# What does DinB want from a minibinder?

The target is Damage-inducible protein DinB.

Target sequence: MPSLERQITQTWDINNRLMLFLLKELRGEDLAATLSTRAGRTVGMQLAHIIDVRINWLEICQKELLKGLTKIEREQANKKELLIKGFEKTGKAFEKFIEHSITEHGKVKGFKNGLVPFLGYMLSHEAHHRGHILLTLKQCGIKTSDKLKWGMWDWNKI

Starting design, a 92-residue minibinder and the first reference: MVELIERLIDDLEEYVDEEAEETVRDLKQQILDLVNDPDGSQERALSSAQEIAQIAVESDEDGDYVPDIPMLLAMLQAAIVQQIEALAEAAQ

Structure prediction before any mutation:
């Protein structure tokens, strides 16, 4: 049985792999799909927003971890490879933050309830967007692969 | 931290209808004045941030940007607290 600290870190790692799994299964053209009536928020822009939120929380919580992290501009949100790199880099930086927070007894600057609720907060936000993205694809008539439908829920393999 | 506060307000402003832009601009300036003033009220800065987010929620009639707006508010308020506490500590 992994330690509780290891399980906390693994939960973040699994979540980041879910984001990468979803993103890697999308075609580049799928990133332009949107249900927005205001010519706005595409699938790619939702993904870029997740990266921005990770970077903003790192700036609040442990700004030293920002080195090498770059926000993805709106005009670049259709660049699949930039998004993949963004999730990889921010995923690793956030893992380091979690490890540091554990050494500080779960303290999270700007979030009183501590590390485990903060992890739930971040996962909930990203899961909400994953659901929004899948709904957007469905409503735009874009079919998702069987690999994606089943693989996102098989946490023993992901 | 002041740069992050300004960026987060700018992000919230993107959700705001044209009719409310002047009000949000005034609230933005009030927040920026408060977080740069050693005597600035934390309570007033946090309240102004919540008002901007409420305006953004009201502008998003279809709910397209839930949970983005509450998440932006949470980060903005955390940054405001951190900045004001740092400013107060430096003034001691």
């Amino acid at each position: 049985m992994p330690s509780l600290e290891r399980q906390i870190t693994q939960t973040w790692d699994i979540n980041n792999r879910l984001m990468l799994f979803l993103l890697k299964e999308l075609r580049g053209e799928d990133l332009a799909a949107t249900l927005s009536t205001r010519a706005g928020r595409t699938v790619g822009m939702q993904l870029a927003h997740i990266i921005d939120v990770r970077i903003n929380w790192l700036e609040i919580c442990q700004k030293e971890l920002l080195k090498g992290l770059t926000k993805i501009e709106r005009e670049q949100a259709n660049k699949k490879e930039l998004l993949i790199k963004g999730f990889e880099k921010t995923g690793k930086a956030f893992e380091k933050f979690i490890e540091h927070s554990i050494t500080e007894h779960g303290k999270v600057k700007g979030f009183k309830n501590g590390l485990v609720p903060f992890l739930g907060y971040m996962l909930s936000h990203e899961a909400h967007h994953r659901g929004h993205i899948l709904l957007t694809l469905k409503q735009c008539g874009i079919k998702t692969s069987d690999k994606l439908k089943w693989g996102m829920w098989d946490w023993n393999k992901i | 931290m002041v740069e992050l506060i300004e960026r987060l307000i700018d992000d919230l402003e993107e959700y705001v209808d044209e009719e409310a832009e002047e009000t949000v601009r005034d609230l933005k300036q009030q927040i920026l004045d408060l977080v740069n003033d050693p005597d600035g009220s934390q309570e007033r800065a946090l309240s102004s941030a919540q008002e901007i987010a409420q305006i953004a929620v009201e502008s998003d009639e279809d709910g397209d940007y839930v949970p983005d707006i509450p998440m932006l508010l949470a980060m903005l308020q955390a940054a405001i607290v951190q900045q004001i506490e740092a400013l107060a500590e430096a003034a001691q």

All structures here are computed, and each effect comes from comparing how a structure prediction model scores the interfaces; nothing was measured.

## 1. Leu8 to Arg

Leu8 lies in the binder's first helix, just within reach of the target's Asn56. What happens when this greasy side chain becomes long and positively charged?

Result: The swap is predicted to impair binding, so the reference keeps Leu8. That is not obvious from the contacts. Arg8 hydrogen-bonds to the target's Asn56 and forms a salt bridge with its Glu59. It also sits near the target's Lys71, another positive charge, though the binder's Arg7 loses a similar clash. Small contacts from binder residues Leu4 and Ala78 disappear, but the listed changes don't clearly explain the loss.

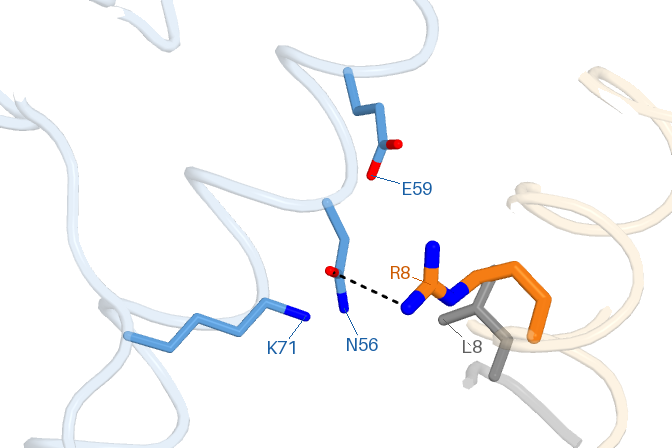
Close-up of Leu8 to Arg, with the old side chain in gray, the new one in orange and the target's Asn56, Glu59 and Lys71 in blue. Throughout, dashed lines are the polar contacts of just the one model drawn; the text goes by what most predictions agree on, which may be fewer bonds.

## 2. Asp17 to Asn, with Met71 to Gln

Asp17, in a binder loop, pairs with the target's Arg38. Met71, in the binder's fourth helix, nestles among the target's Val53, Trp57, Tyr121 and His125. Can both positions take an uncharged polar side chain?

Result: Together, the swaps are predicted to be deleterious, and neither is kept. Asn17 has no steady contact with the target, so the salt bridge is gone. Gln71 still touches Tyr121 and His125 but loses Val53 and Trp57. Either loss could matter: one removes a charge pair, the other puts a polar group in a largely hydrophobic spot. This candidate cannot separate them.

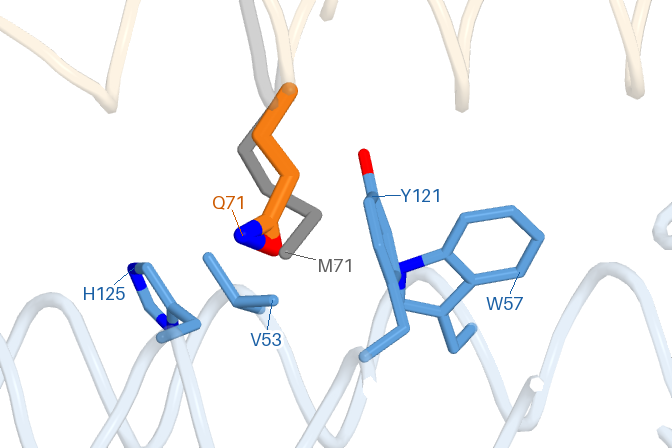
Close-up of Met71 to Gln, with the target's Val53, Trp57, Tyr121 and His125.

## 3. Leu4 to Tyr

Near the start of the binder's first helix, Leu4 rests against the target's Asn56, Glu59 and Ile60. Would a larger aromatic ring, with a hydroxyl to offer, do better?

Result: The swap is predicted to destabilize the complex strongly, and Leu4 stays. Tyr4 keeps all three neighbors and even adds a hydrogen bond to the backbone of Asn56. Elsewhere, the binder's Met71 loses its contact with the target's Trp57. A plausible reading is that the ring is too bulky for this site, although the contact list alone doesn't prove it.

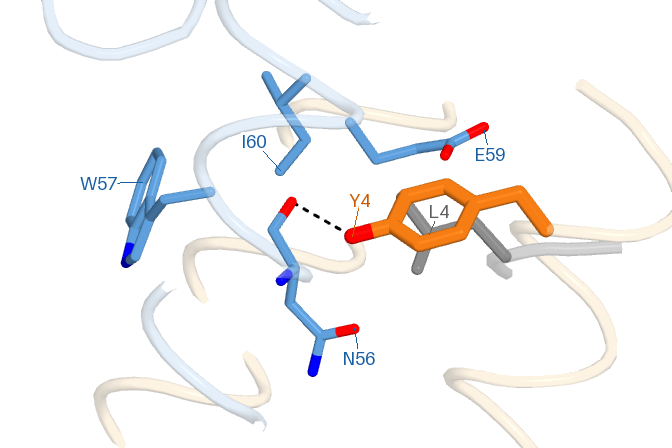
Close-up of Leu4 to Tyr, with the target's Asn56, Trp57, Glu59 and Ile60.

## 4. Met75 to Gln, with Gln82 to Val

Both residues sit on the binder's fourth helix. Met75 lies against the target's Val53, Asn56, Trp57 and Ile60, while the side chain of Gln82 hydrogen-bonds to the backbone of Ile60. What if the first becomes polar and the second hydrophobic?

Result: This pair is predicted to improve binding, and both swaps carry forward into the new reference. Gln75 stays against Asn56, Trp57 and Ile60 while its side chain hydrogen-bonds to Asn56 and to the backbone of Val53. Val82 gives up the old hydrogen bond and rests on the target's Lys109 instead. The new polar partners for Gln75 may help, but the two swaps came together and the credit cannot be divided.

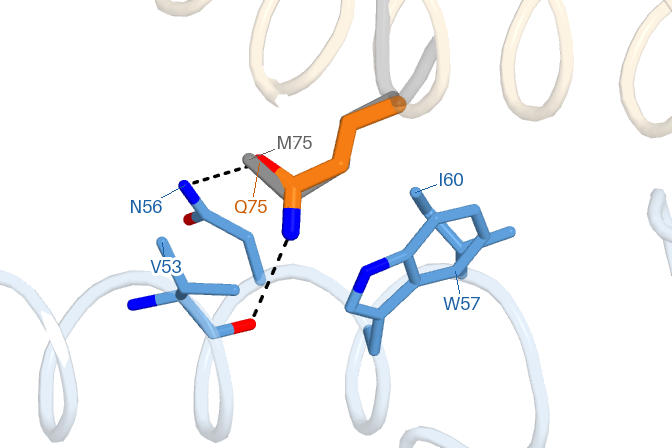
Close-up of Met75 to Gln, with the target's Val53, Asn56, Trp57 and Ile60.

## 5. Glu85 to Asp

Further along the fourth helix, Glu85 has no steady contact with the target. Does shortening this acidic side chain matter?

Result: The swap is predicted to be neutral, and the reference is unchanged. Asp85 makes no steady contact either. With the negative charge retained and no partner on the target, little change is what one would expect.

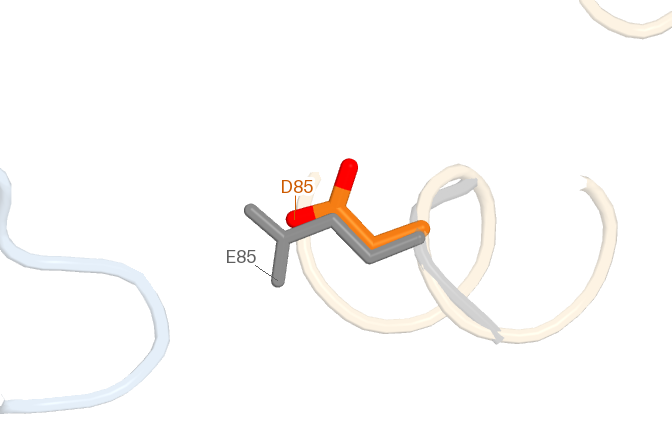
Close-up of Glu85 to Asp, where no target residue is close enough to be drawn.

## 6. Arg7 to Gln

Arg7, on the binder's first helix, forms a salt bridge with the target's Glu59 but also sits close to the positively charged Lys71. Is the charge needed?

Result: Predicted binding stays about the same, and Arg7 remains in the reference. Gln7 loses the salt bridge, but it also escapes the like-charge neighbor and hydrogen-bonds to Lys71. These gains and losses may roughly cancel.

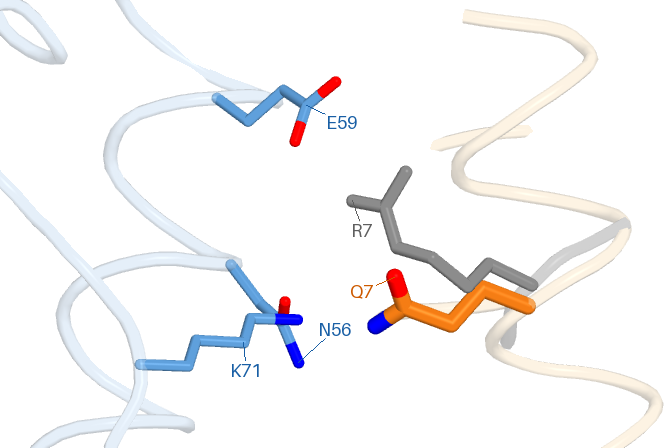
Close-up of Arg7 to Gln, with the target's Asn56, Glu59 and Lys71.

## 7. Met71 to Val

Here Met71, still set among the target's Val53, Trp57, Tyr121 and His125, becomes a shorter, branched hydrophobic residue. Does the lost length cost anything?

Result: The candidate is predicted to be neutral, so Met71 is retained. Val71 keeps Val53, Tyr121 and His125 and gives up only Trp57. Staying hydrophobic probably preserves most of what this site needs.

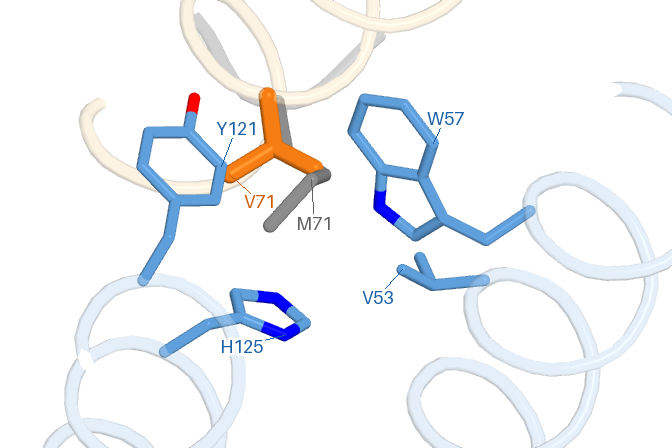
Close-up of Met71 to Val, with the target's Val53, Trp57, Tyr121 and His125.

## 8. Asp68 to Asn, with Ala78 to Arg

Near the start of the binder's fourth helix, Asp68 forms a salt bridge with the target's Arg41 and hydrogen bonds with His49 and His129. Ala78, farther along, sits on Trp57, Ile60 and Gly110. What if the first loses its charge while the second gains one?

Result: The combination is predicted to impair binding, and the reference stands. Asn68 keeps only its packing against His49. Arg78 holds its old neighbors, and its side chain adds a hydrogen bond to the backbone of Gly110. Losing the negative charge opposite Arg41 is a likely cost, but the bulkier residue at 78 could also contribute.

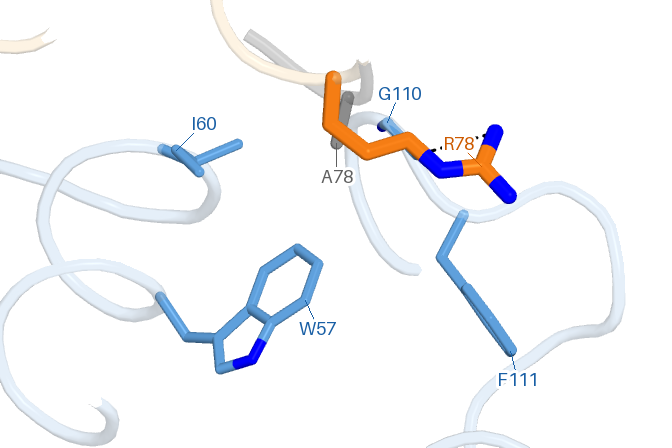
Close-up of Ala78 to Arg, with the target's Trp57, Ile60, Gly110 and Phe111.

## 9. Arg7 to Tyr, with Asp68 to Tyr

These two binder positions hold opposite charges: Arg7 pairs with the target's Glu59, and Asp68 with its Arg41. Can aromatic rings replace both?

Result: The double swap is predicted to be strongly deleterious, and neither Tyr is adopted. The model doesn't place this candidate reliably on the target, so its new contacts can't be read. Since Gln was tolerated at position 7, losing that charge alone seems an insufficient explanation. The harm could come from the rings' bulk, from the change at position 68, or from the combination.

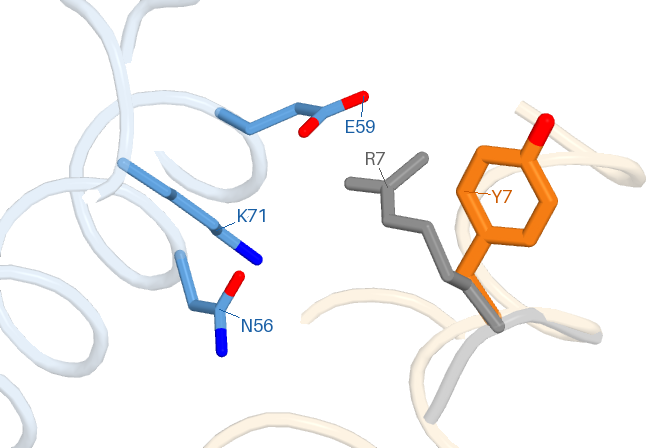
Close-up of Arg7 to Tyr, with the variant laid onto the earlier design's pose and the target's Asn56, Glu59 and Lys71 shown.

## 10. Leu4 to Asn, with Ala78 to Ile

In the current reference, Leu4 touches the target's Glu59 and Ile60, and Ala78 touches Trp57, Ile60 and Gly110. What follows when the first turns polar and the second grows?

Result: Together they are predicted to destabilize the complex by a large margin; the reference keeps Leu4 and Ala78. Both new side chains lose Ile60. New contacts appear elsewhere, including a salt bridge between the binder's Asp11 and the target's Lys71, yet they don't rescue the candidate. A polar Asn is a poor substitute for Leu beside Ile60, which may explain part of the drop, but the pair leaves each swap's share unknown.

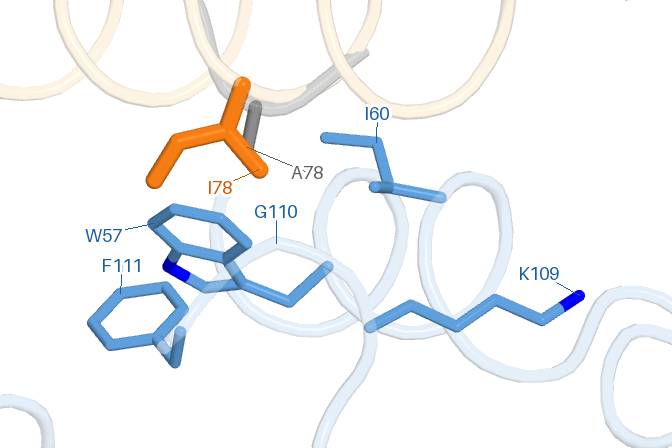
Close-up of Ala78 to Ile, with the target's Trp57, Ile60, Lys109, Gly110 and Phe111.

## 11. Val82 to Met

Val82, on the binder's fourth helix, rests on the target's Lys109. Would a longer hydrophobic side chain make more of this spot?

Result: Lengthening it is predicted to be deleterious, so Val82 stays. Met82 touches the same Lys109 and gains nothing else. The extra length may fit less comfortably, but the contacts themselves don't account for the loss.

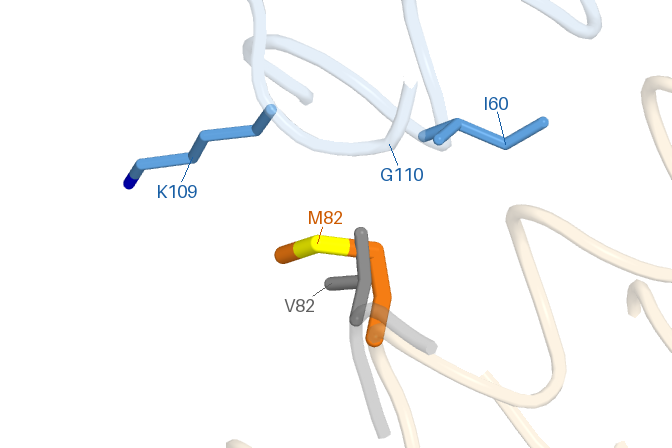
Close-up of Val82 to Met, with the target's Ile60, Lys109 and Gly110.

## 12. Pro67 to Gln

Pro67 sits at the start of the binder's fourth helix, against the target's His128. Does a flexible polar side chain work here?

Result: The change is predicted to be neutral, and Pro67 is kept. Gln67 still touches His128. Around it, the binder's Asp68 loses hydrogen bonds to His49 and His129, while binder residues Asp62 and Asp64 gain hydrogen bonds to the target's Thr37 and Ser36. Those shifts may offset one another.

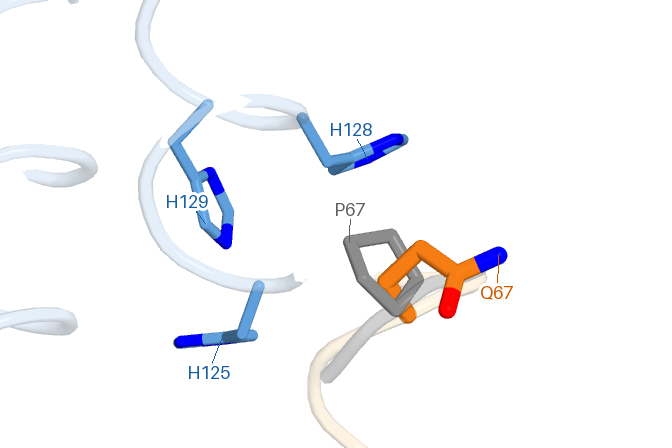
Close-up of Pro67 to Gln, with the target's His125, His128 and His129.

## 13. Leu8 to Phe

Leu8 remains at the edge of the interface, only just meeting the target's Asn56. Can an aromatic ring reach further?

Result: It can, yet the swap is predicted to leave binding about the same, and Leu8 stays. Phe8 rests on Asn56 and Ile60. The binder's Ala74 also gains Trp57, while its Ala79 loses Ile60. More contact at this edge evidently doesn't guarantee a stronger prediction.

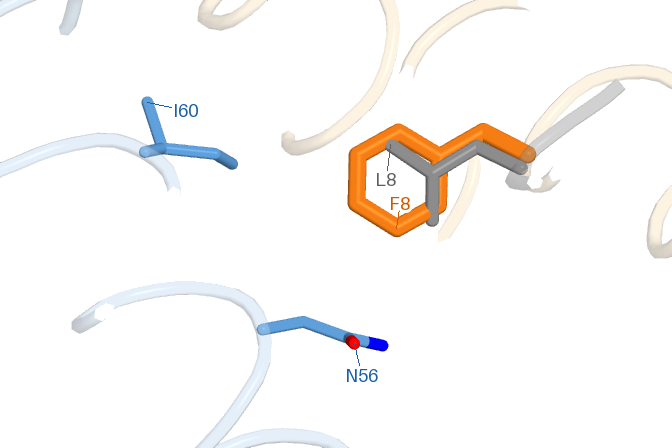
Close-up of Leu8 to Phe, with the target's Asn56 and Ile60.

## 14. Met71 to Asn

Met71 again faces the target's Val53, Trp57, Tyr121 and His125. What does a short polar side chain do in its place?

Result: Asn71 is predicted to impair binding, and the reference retains Met71. The new residue hydrogen-bonds to Tyr121 and stays against His125, but loses Val53 and Trp57. One hydrogen bond probably doesn't repay the lost hydrophobic contact. Several neighboring contacts shift too, including the loss of Gln75's hydrogen bond to the backbone of Val53.

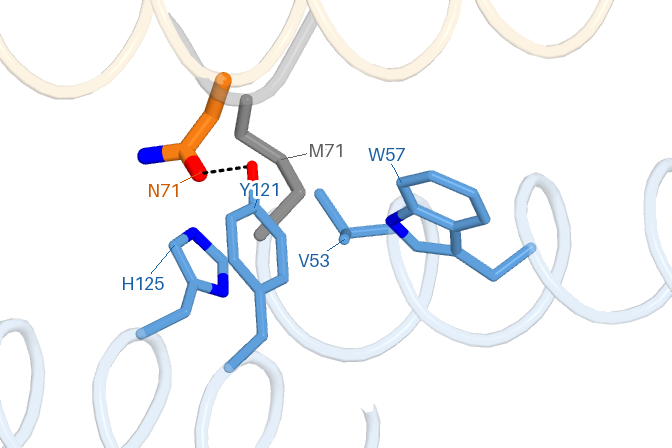
Close-up of Met71 to Asn, with the target's Val53, Trp57, Tyr121 and His125.

## 15. Ile52 to Thr, with Tyr65 to Asn

Ile52, in the binder's third helix, has no steady contact with the target. Tyr65, in a loop, lies against the target's Arg41. Does making both smaller and more polar change the outcome?

Result: The pair is predicted to be neutral, and neither swap is carried forward. Thr52 remains without a target contact. Asn65 exchanges packing against Arg41 for a hydrogen bond to it, which may be a fair trade.

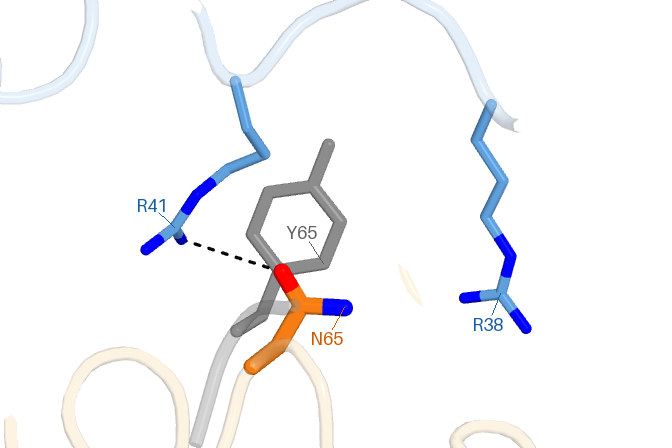
Close-up of Tyr65 to Asn, with the target's Arg38 and Arg41.

## 16. Leu4 to Val, with Asp64 to Leu

Leu4 touches the target's Glu59 and Ile60, while Asp64, in a binder loop, only grazes Ser36 and Arg41. What if the first is trimmed and the second becomes hydrophobic?

Result: Predicted binding holds roughly level, and the reference doesn't change. Val4 keeps Glu59 but loses Ile60. Leu64 settles against the target's Leu35 and Ser36, and its backbone hydrogen-bonds to Arg41. Gains in the loop may compensate for losses in the helix, though the joint result can't confirm that.

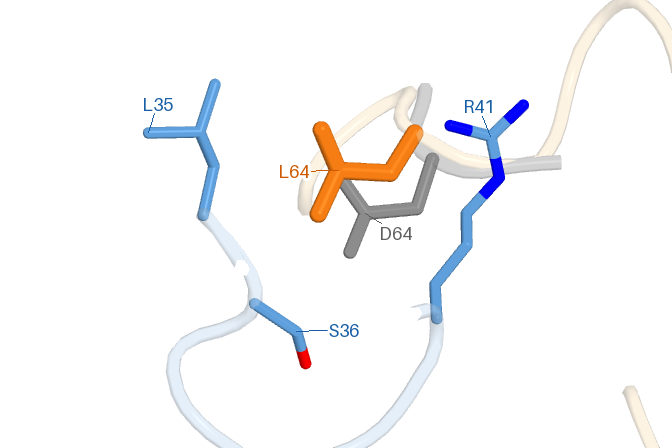
Close-up of Asp64 to Leu, with the target's Leu35, Ser36 and Arg41.

## 17. Leu72 to Tyr

Leu72 sits on the binder's fourth helix without a steady target contact. Could a larger aromatic side chain with a hydroxyl find a partner?

Result: Tyr72 is predicted to stabilize the complex, and it joins Gln75 and Val82 in the new reference. It hydrogen-bonds to the target's His49 and Asp52 and packs against His49. There are small costs: the binder's Asp68 loses its hydrogen bond to His49, and its Asp11 now lies near the like-charged Asp52. The likely benefit is that a position with no partner now combines aromatic contact with polar bonds.

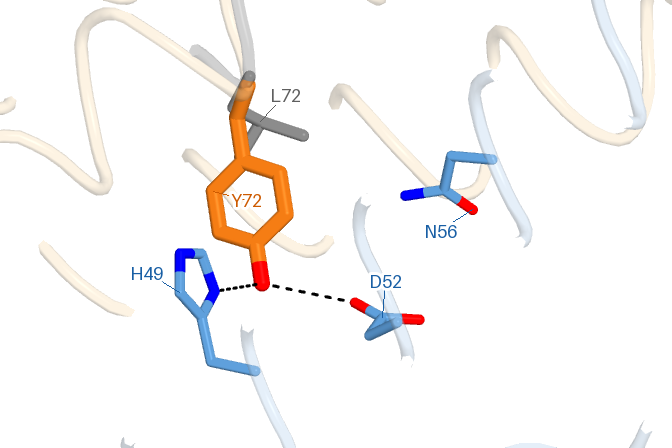
Close-up of Leu72 to Tyr, with the target's His49, Asp52 and Asn56.

## 18. Pro67 to Ala

In this reference, Pro67 touches three target histidines: His125, His128 and His129. How much is lost by cutting it back to a small Ala?

Result: Almost nothing, by this prediction: the swap is neutral, and Pro67 stays. Ala67 keeps only His128. The contacts with the other two histidines therefore seem to contribute little.

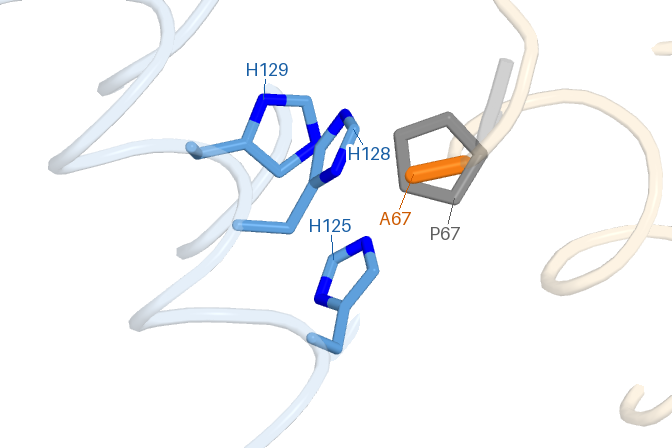
Close-up of Pro67 to Ala, with the target's His125, His128 and His129.

## The overall best

The best design is the reference after Leu72 to Tyr. It differs from the start by three swaps: Met75 to Gln, Gln82 to Val and Leu72 to Tyr. It is predicted to bind better than the starting design.

Final design: MVELIERLIDDLEEYVDEEAEETVRDLKQQILDLVNDPDGSQERALSSAQEIAQIAVESDEDGDYVPDIPMYLAQLQAAIVVQIEALAEAAQ

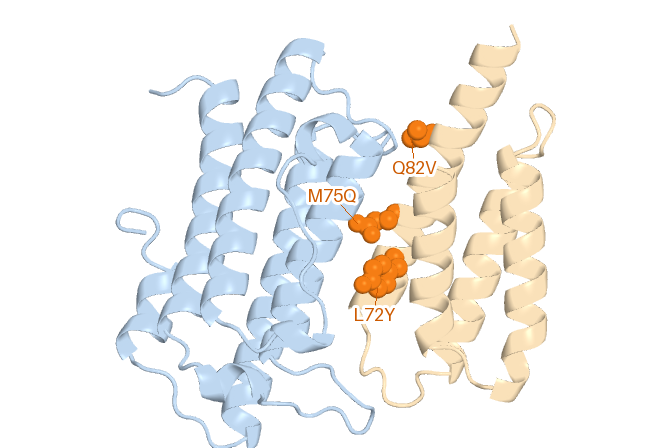
The whole final complex, with the target in pale blue, the binder in pale orange and the side chains that differ from the start as orange spheres.

## What this target wants from a binder

The predictions favor a fourth binder helix that carries most of the interface. At position 71, facing the target's Val53, Trp57, Tyr121 and His125, they favor a hydrophobic side chain: Met and Val score alike, Asn does worse, and Gln was part of a losing pair. At 72, Tyr is favored for its reach to His49 and Asp52. Gln75 and Val82 are favored as a pair, and lengthening Val82 to Met is not.

On the first helix, position 4 appears to suit a modest aliphatic side chain beside Glu59 and Ile60. Tyr is strongly disfavored there, Asn fell in a losing pair, and Val was tolerated alongside another swap. Position 7 can exchange Arg for Gln, so its salt bridge with Glu59 looks dispensable. At position 8, Phe is tolerated but Arg is not.

Some lessons remain tentative. Keeping Asp68 opposite Arg41 and a small Ala78 near Trp57 and Gly110 is the cautious choice, because every candidate that altered either one lost, but always with a second swap present. Position 67 is forgiving, as Pro, Gln and Ala score about the same.

The broader caution is against counting contacts. Arg8 and Tyr4 both gained hydrogen bonds and were still predicted to be worse. What the predictions favor is a side chain whose size and polarity suit its particular neighbors.